# Substitutions in a minibinder against a nuclear transport factor 2 family protein

The target was a nuclear transport factor 2 family protein from Actinomycetes, possibly a single domain of it. The site included a beta strand and a neighboring helix, with a mix of charged, polar and hydrophobic side chains.

Target sequence: MFRMTQYPAPADVAVRFIKAWGSQDMDAVAGLLAEDVTFESPRMKVHGAESTLATLGEFSQVVTGIDVLAVLGDDRQAMIMYDMATGPFGTLRVVDHLIVENGKIKADSIVFDTYELRKAQEG

Starting minibinder, 92 residues: DDDFDDDERPYAPAFLIFIGPGGPGKPFRASRRERRNARYAVEVTSRFKNARGREISFEFRAYTSDPREARFARRAARAHARRLRRAARRRR

Predicted structure:
């Protein structure tokens, strides 16, 4: 019996990543991150799989649901838009831009609507 | 003794990913002019190696004119950097 390794398309990696993270399956998330991954939000940049995993793991604890709205990609990248339900912040709409090489996420940059987070901070 | 009062806010690490306290801050890609026009700059950088010798880093940047946002962001970013350093050094 012959086994062949195929890398999933970047769009498929994106869906797997967001769903795994949203369900707190951090072992699955770890399997999708390159060791030298860079994660970037508007104010924060993290480099390295271990630090990225710890950061994402801490935030995943507030996530109560994920609703993937759209995913598009080519052979090197993906954009995924989803609604992320949270306990303390309500529903946040997020887009990740992912660079994917050999089935692993090399870069993840996020864009999101901050209105509900800002409103919760004021209240 | 470390001061973790900044962790009083719920979900402080998640806050660093998505929002800064008190209002809009300027991102990494803000121009030099935009960064200079803010009254406060919050820049926290930590670079180190994990237990296996691999490079990891954490960078946080916020430029704001709100002193409460600046104080909270600085304390929260420093606390997160310390947690990442401790996690990276624990090998069992």
């Amino acid at each position: 019996m012959f086994r062949m390794t195929q890398y999933p398309a970047p769009a498929d990696v994106a869906v797997r990543f967001i769903k795994a993270w949203g369900s707190q399956d951090m072992d699955a998330v770890a399997g999708l991150l390159a060791e030298d991954v860079t994660f970037e939000s508007p104010r924060m940049k993290v480099h390295g799989a271990e630090s990225t995993l710890a950061t994402l793991g801490e935030f995943s604890q507030v996530v109560t649901g994920i609703d993937v709205l759209a995913v598009l990609g080519d052979d090197r990248q993906a954009m995924i838009m989803y609604d992320m339900a949270t306990g303390p912040f309500g529903t946040l709409r997020v887009v990740d831009h992912l660079i994917v090489e050999n089935g692993k996420i090399k870069a993840d940059s996020i864009v999101f609507d901050t209105y509900e987070l800002r409103k919760a901070q004021e209240g | 003794d470390d001061d973790f009062d900044d962790d009083e806010r719920p979900y402080a690490p998640a806050f660093l990913i998505f929002i800064g306290p008190g209002g809009p801050g300027k991102p990494f890609r803000a121009s030099r002019r935009e960064r200079r026009n803010a009254r406060y700059a919050v820049e926290v950088t930590s670079r180190f190696k994990n237990a296996r010798g691999r490079e990891i880093s954490f960078e946080f940047r916020a430029y704001t004119s709100d002193p409460r946002e600046a104080r909270f962001a600085r304390r929260a970013a420093r606390a997160h950097a310390r947690r990442l350093r401790r996690a990276a050094r624990r090998r069992r």

All structures and outcomes here were computed, and none was measured experimentally. The starting binder could not be placed reliably on the target. Each round modified the current lead, meaning the best design up to that point.

## Round 1: Y11R

Y11R, in the binder's first helix, came out behind the start in the prediction. It traded an aromatic ring for a flexible, positively charged side chain. Neither version had a dependable placement, so contacts could not explain the difference.

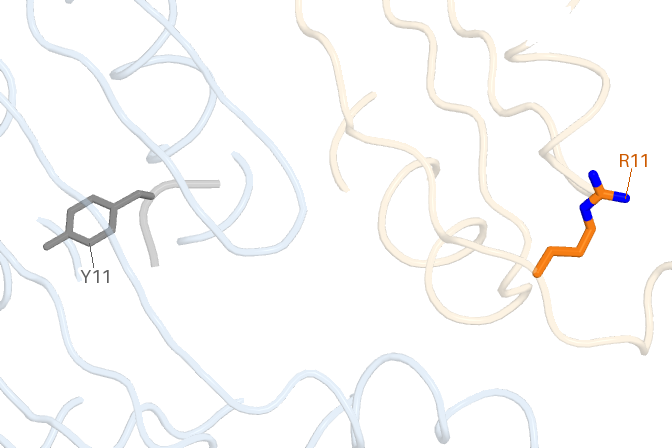
Y11R, with the old side chain gray and the new one orange; target residues, blue in close-ups, are too distant to appear here. Here and below, any dashes link polar atoms that lie close in one sampled model; some don't hold up in repeat predictions, and the text doesn't count them.

## Round 2: P21F

Predicted binding improved with the loop substitution P21F, which became the current lead. The binder now had a defined position, with its Phe21 against target Arg43 and Gln121 and a backbone hydrogen bond to Arg43. Replacing proline frees the backbone, while phenylalanine adds packing surface, and either could have helped.

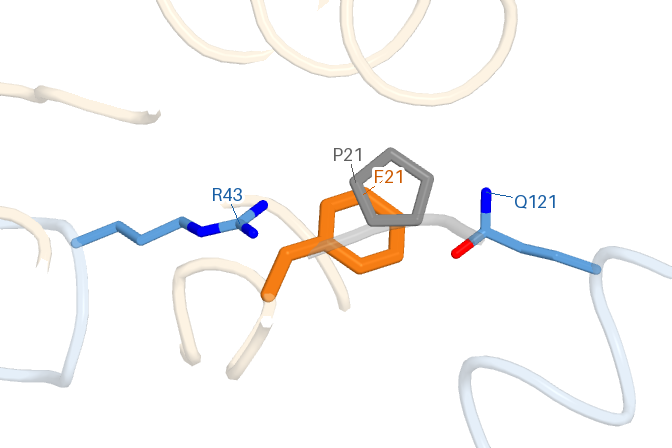
P21F with target Arg43 and Gln121, the old binder overlaid on the new pose.

## Round 3: L84F

L84F, in the third helix, ranked far worse than the current lead. Binder Leu84 had rested against target Ser51, and the variant had no reliable placement. A rigid ring may have been too bulky where these helices met.

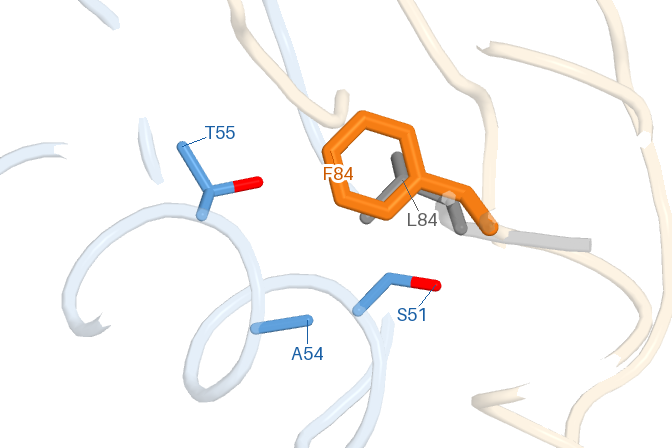
L84F on the earlier pose, beside target Ser51, Ala54 and Thr55.

## Round 4: F58E

With F58E in the second strand, the modelled interaction got much weaker. Binder Phe58 had lain against target Met44, a favorable pairing of ring and sulfur-containing side chain. The defined pose disappeared, plausibly because a carboxylate suited that nonpolar neighbor poorly.

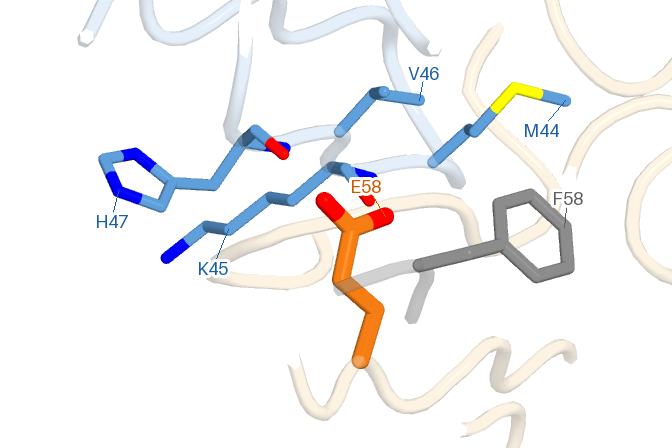
F58E on the earlier pose, beside target Met44, Lys45, Val46 and His47.

## Round 5: F60L

F60L, farther along that strand, was predicted to weaken binding greatly. Binder Phe60 had contacted target Arg43, and with leucine the docking became uncertain. Hydrophobicity alone seemed insufficient, perhaps because arginine favors a flat aromatic face.

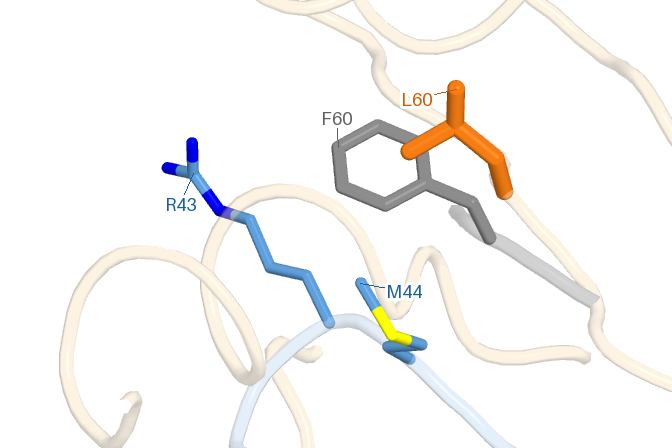
F60L on the earlier pose, near target Arg43 and Met44.

## Round 6: R9F + L84E

R9F + L84E, in the first and third helices, came out far behind in the prediction. Binder Arg9 had lacked a steady partner, whereas Leu84 had met target Ser51, and the variant could not be placed. Losing leucine's fit would agree with round 3, but the substitutions' effects could not be separated.

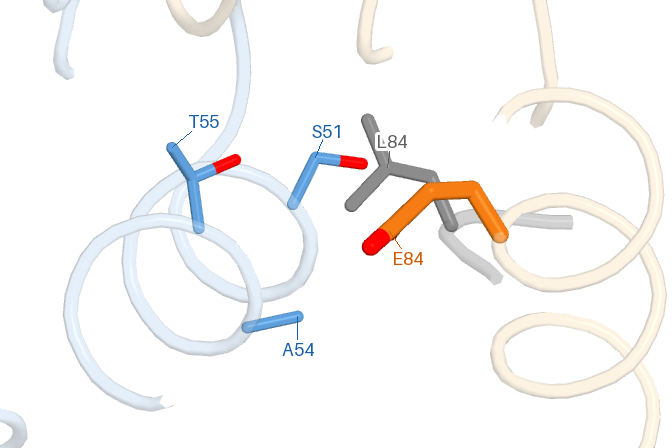
L84E on the earlier pose, near target Ser51, Ala54 and Thr55.

## Round 7: H80S

Predicted binding was sharply reduced by H80S in the third helix. Binder His80 had both leaned on and hydrogen-bonded to target Thr55, and no convincing pose remained without it. Serine can also hydrogen-bond, but was probably too short to bridge the gap.

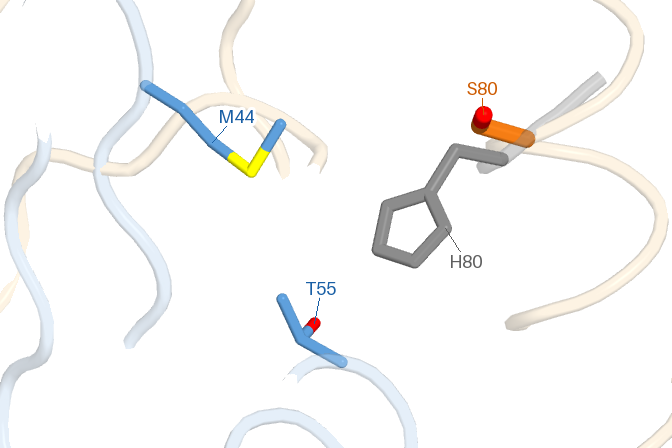
H80S on the earlier pose, with target Met44 and Thr55.

## Round 8: A62L

The second-strand substitution A62L ranked far worse. Binder Ala62 had sat against target Arg43, and leucine left the placement unresolved. A space that fitted a methyl group may have had no room for a larger, branched side chain.

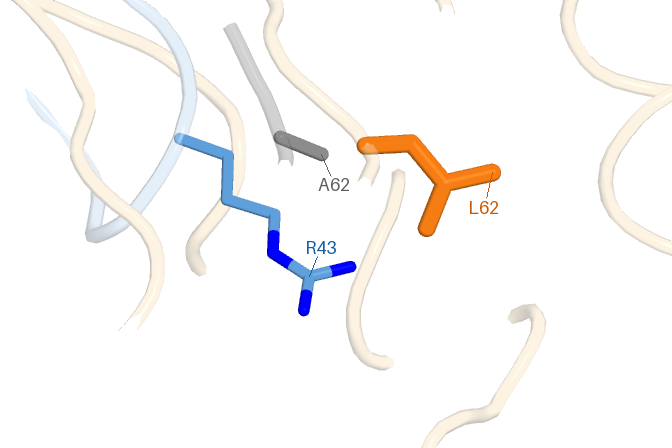
A62L on the earlier pose, next to target Arg43.

## Round 9: E69P

E69P, in the third helix, made the modelled interaction much weaker. The salt bridge from binder Glu69 to target Arg43 vanished along with the defined pose. Proline also lacks the amide hydrogen that helices rely on, so backbone disruption may have mattered more than charge.

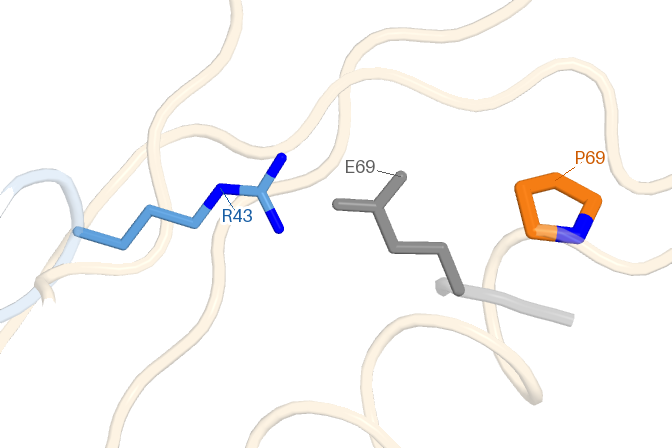
E69P on the earlier pose, next to target Arg43.

## Round 10: G22N + F58Y

G22N + F58Y, in a loop and the second strand, greatly reduced predicted binding. Binder Gly22 had grazed target Pro42 and Arg43, while binder Phe58 had contacted target Met44. The variant had no dependable pose, which could reflect lost glycine flexibility, an awkwardly placed tyrosine hydroxyl, or both.

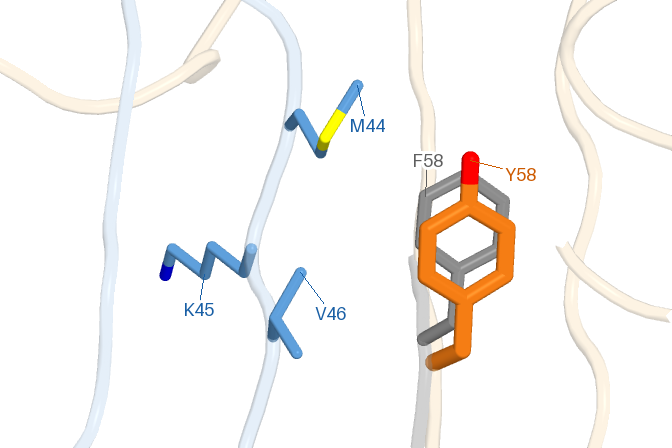
F58Y on the earlier pose, with target Met44, Lys45 and Val46.

## Round 11: I17F

I17F, in the first helix, left predicted binding essentially unchanged and was not kept. Binder Ile17 had touched target Met44, whereas in a shifted pose the ring reached target Val62, Met84, Phe89, Leu92 and Leu117. Neighboring binder residues gained contacts too, but binder Phe15, Ile19 and Phe21 parted from target Phe59, Phe112 and Gln121, respectively. Gains and losses apparently cancelled.

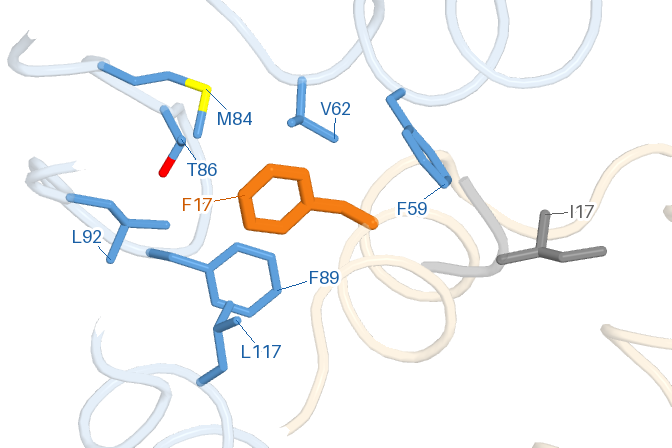
I17F in the new pose, among target residues including Val62, Met84, Phe89, Leu92 and Leu117.

## Round 12: R61F

R61F, in the second strand, ranked worse. Binder Arg61 had formed a backbone-to-backbone hydrogen bond with target Arg43, and the variant's placement was uncertain. Phenylalanine could in principle make the same bond, so that contact did not explain the result.

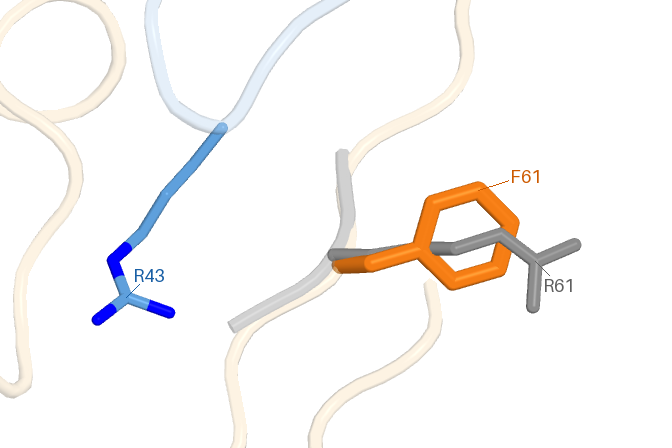
R61F beside target Arg43.

## Round 13: F18N

The first-helix substitution F18N ranked about level with the current lead and was not carried forward. Binder Phe18 had rested on target Phe59, while the smaller, polar asparagine only brushed target Arg43 and Met44. Binder Ile17 gained target Gln121, and binder Ile19 lost target Phe112. The ring seemed dispensable in this arrangement.

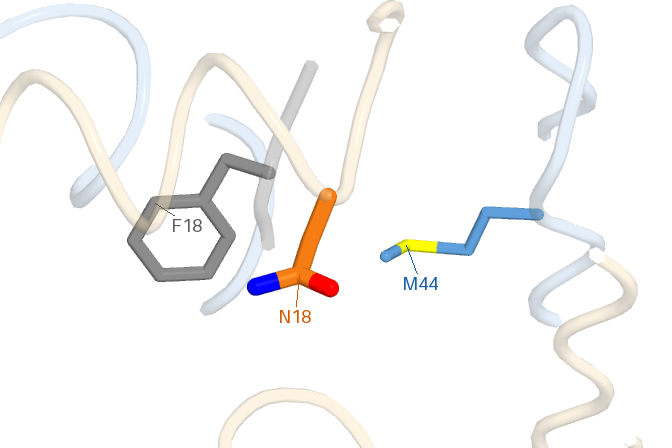
F18N near target Met44, the old binder overlaid on the new pose.

## Round 14: I56E

With I56E in the second strand, the modelled interaction got much stronger, making P21F + I56E the current lead. Binder Ile56 had only skimmed target His47, Gly48, Glu50 and Ser51. Glutamate settled against the last three, hydrogen-bonding to the backbone of Glu50 and Ser51 and to the Ser51 side chain.

Those two target residues lie at the start of a helix, where exposed backbone NH groups welcome a carboxylate. Such capping probably explained why an acid was favored even beside target Glu50. The pose also shifted: binder Arg92 formed a salt bridge with that glutamate, binder Ile17 replaced Phe15 against target Phe59, and binder Ile19 left target Phe112.

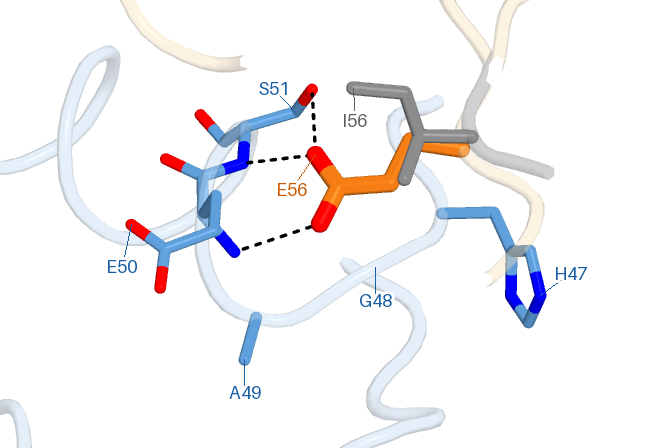
I56E with target His47, Gly48, Ala49, Glu50 and Ser51.

## Round 15: L16I + I19L

Predicted binding was about the same after L16I + I19L, in the first helix and following loop, so neither was kept. Binder position 16 went from glancing contact with target Met44 and Thr55 to lying against Phe89, and position 19 moved from target Gln121 to Phe112. In the shifted pose, binder Phe15 took target Phe59 back from binder Ile17. These isomer swaps seemed to rearrange the packing without improving it.

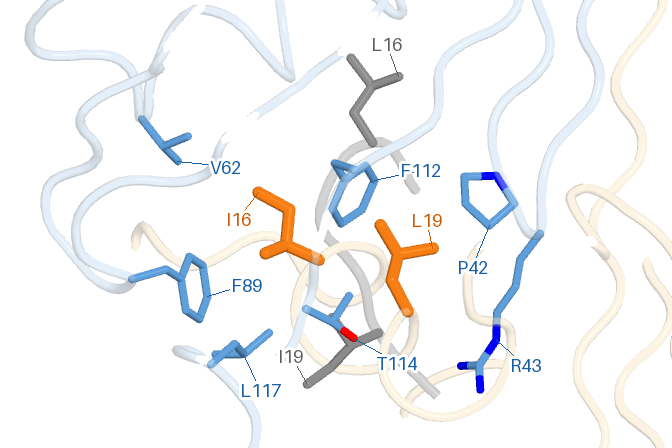
L16I + I19L with target residues including Arg43, Val62, Phe89 and Phe112.

## Round 16: E56F

E56F, in the second strand, was predicted to weaken binding. The ring still touched target Gly48 and Glu50 but could not make glutamate's hydrogen bonds. The pose shifted, adding some first-helix contacts while separating binder Ile17 from target Phe59 and binder Arg92 from target Glu50. This suggested that position 56 benefited from hydrogen bonding more than from bulk.

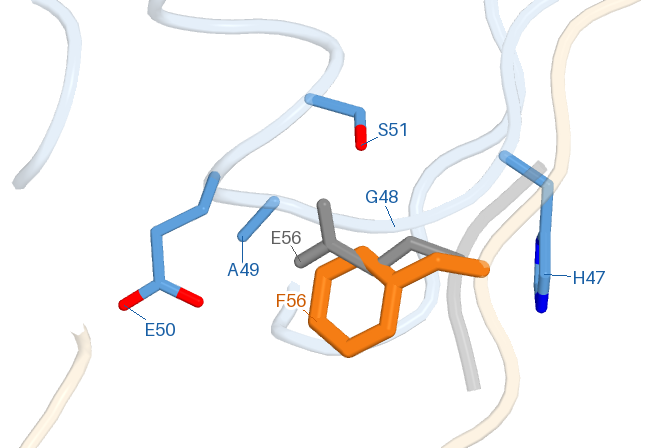
E56F beside the target stretch from His47 to Ser51.

## Round 17: P13L + I19G

P13L + I19G, in the first helix and following loop, came out ahead in the prediction and was kept. Binder Pro13 had contacted target Glu58, and leucine extended this to Thr55 and Phe59. Binder Ile19 had met target Gln121, whereas glycine only grazed Arg43 and Leu117.

As the pose shifted, binder Arg9 formed a salt bridge with target Glu58, binder Ala14 met target Phe59, and binder Phe15 made a backbone hydrogen bond to target Arg43. Binder Glu69 lost its salt bridge. Leucine may have added packing while glycine let the helix resettle, but neither was tested alone.

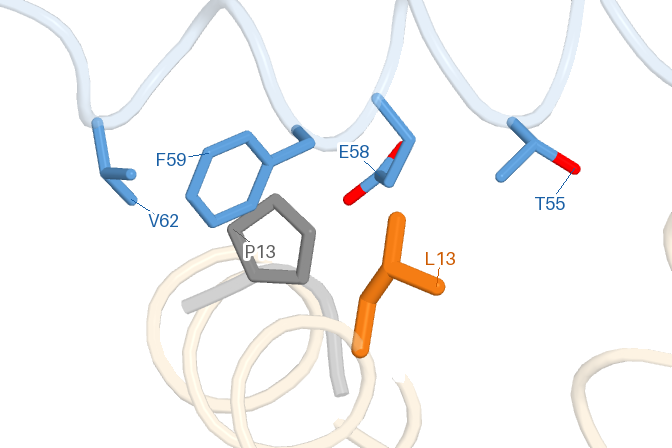
P13L with target Thr55, Glu58, Phe59 and Val62.

## The design with P13L + I19G + P21F + I56E

The best design overall carried these four substitutions and ranked far better than the start.

Final sequence: DDDFDDDERPYALAFLIFGGFGGPGKPFRASRRERRNARYAVEVTSRFKNARGREESFEFRAYTSDPREARFARRAARAHARRLRRAARRRR

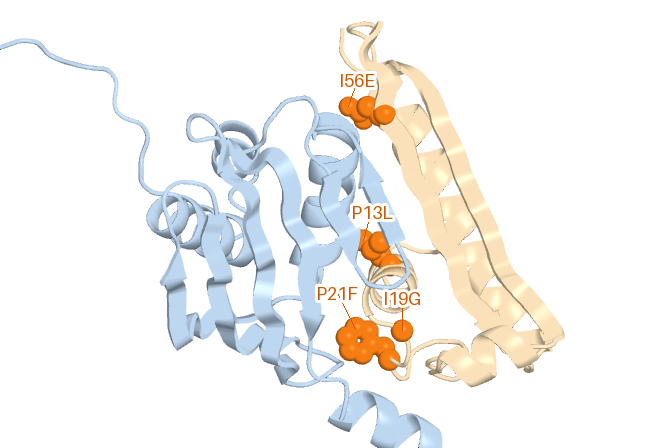
The final complex, with the target pale blue, the binder pale orange and the changed side chains as orange spheres.

## What this target wants from a binder

The predictions favored a binder strand paired with the target's, through backbone hydrogen bonds from binder Ser57, Glu59 and Arg61 to target His47, Lys45 and Arg43. Along it they preferred phenylalanine at 58 and 60 and a small residue at 62. The clearest gain came from glutamate at 56, accepting hydrogen bonds from target Glu50 and Ser51.

Against the target helix, they favored binder His80 on Thr55 and binder Leu84 on Ser51. In the final model, binder Arg9 also paired with target Glu58, and binder Arg52 and Arg54 with target Glu35, though these bridges were not tested individually.

Nonpolar side chains at binder positions 13, 14, 17, 18 and 21 covered the patch around target Phe59 and Phe89. Phenylalanine was favored over proline at 21, but reshuffling contacts in this region often left predicted binding unchanged.

The predictions argued against hydrophobic residues at binder position 56, an acid at 58, leucine at 60 or 62, proline at 69, serine at 80 and phenylalanine at 84. They also disfavored arginine at 11 and phenylalanine at 61, for less clear reasons.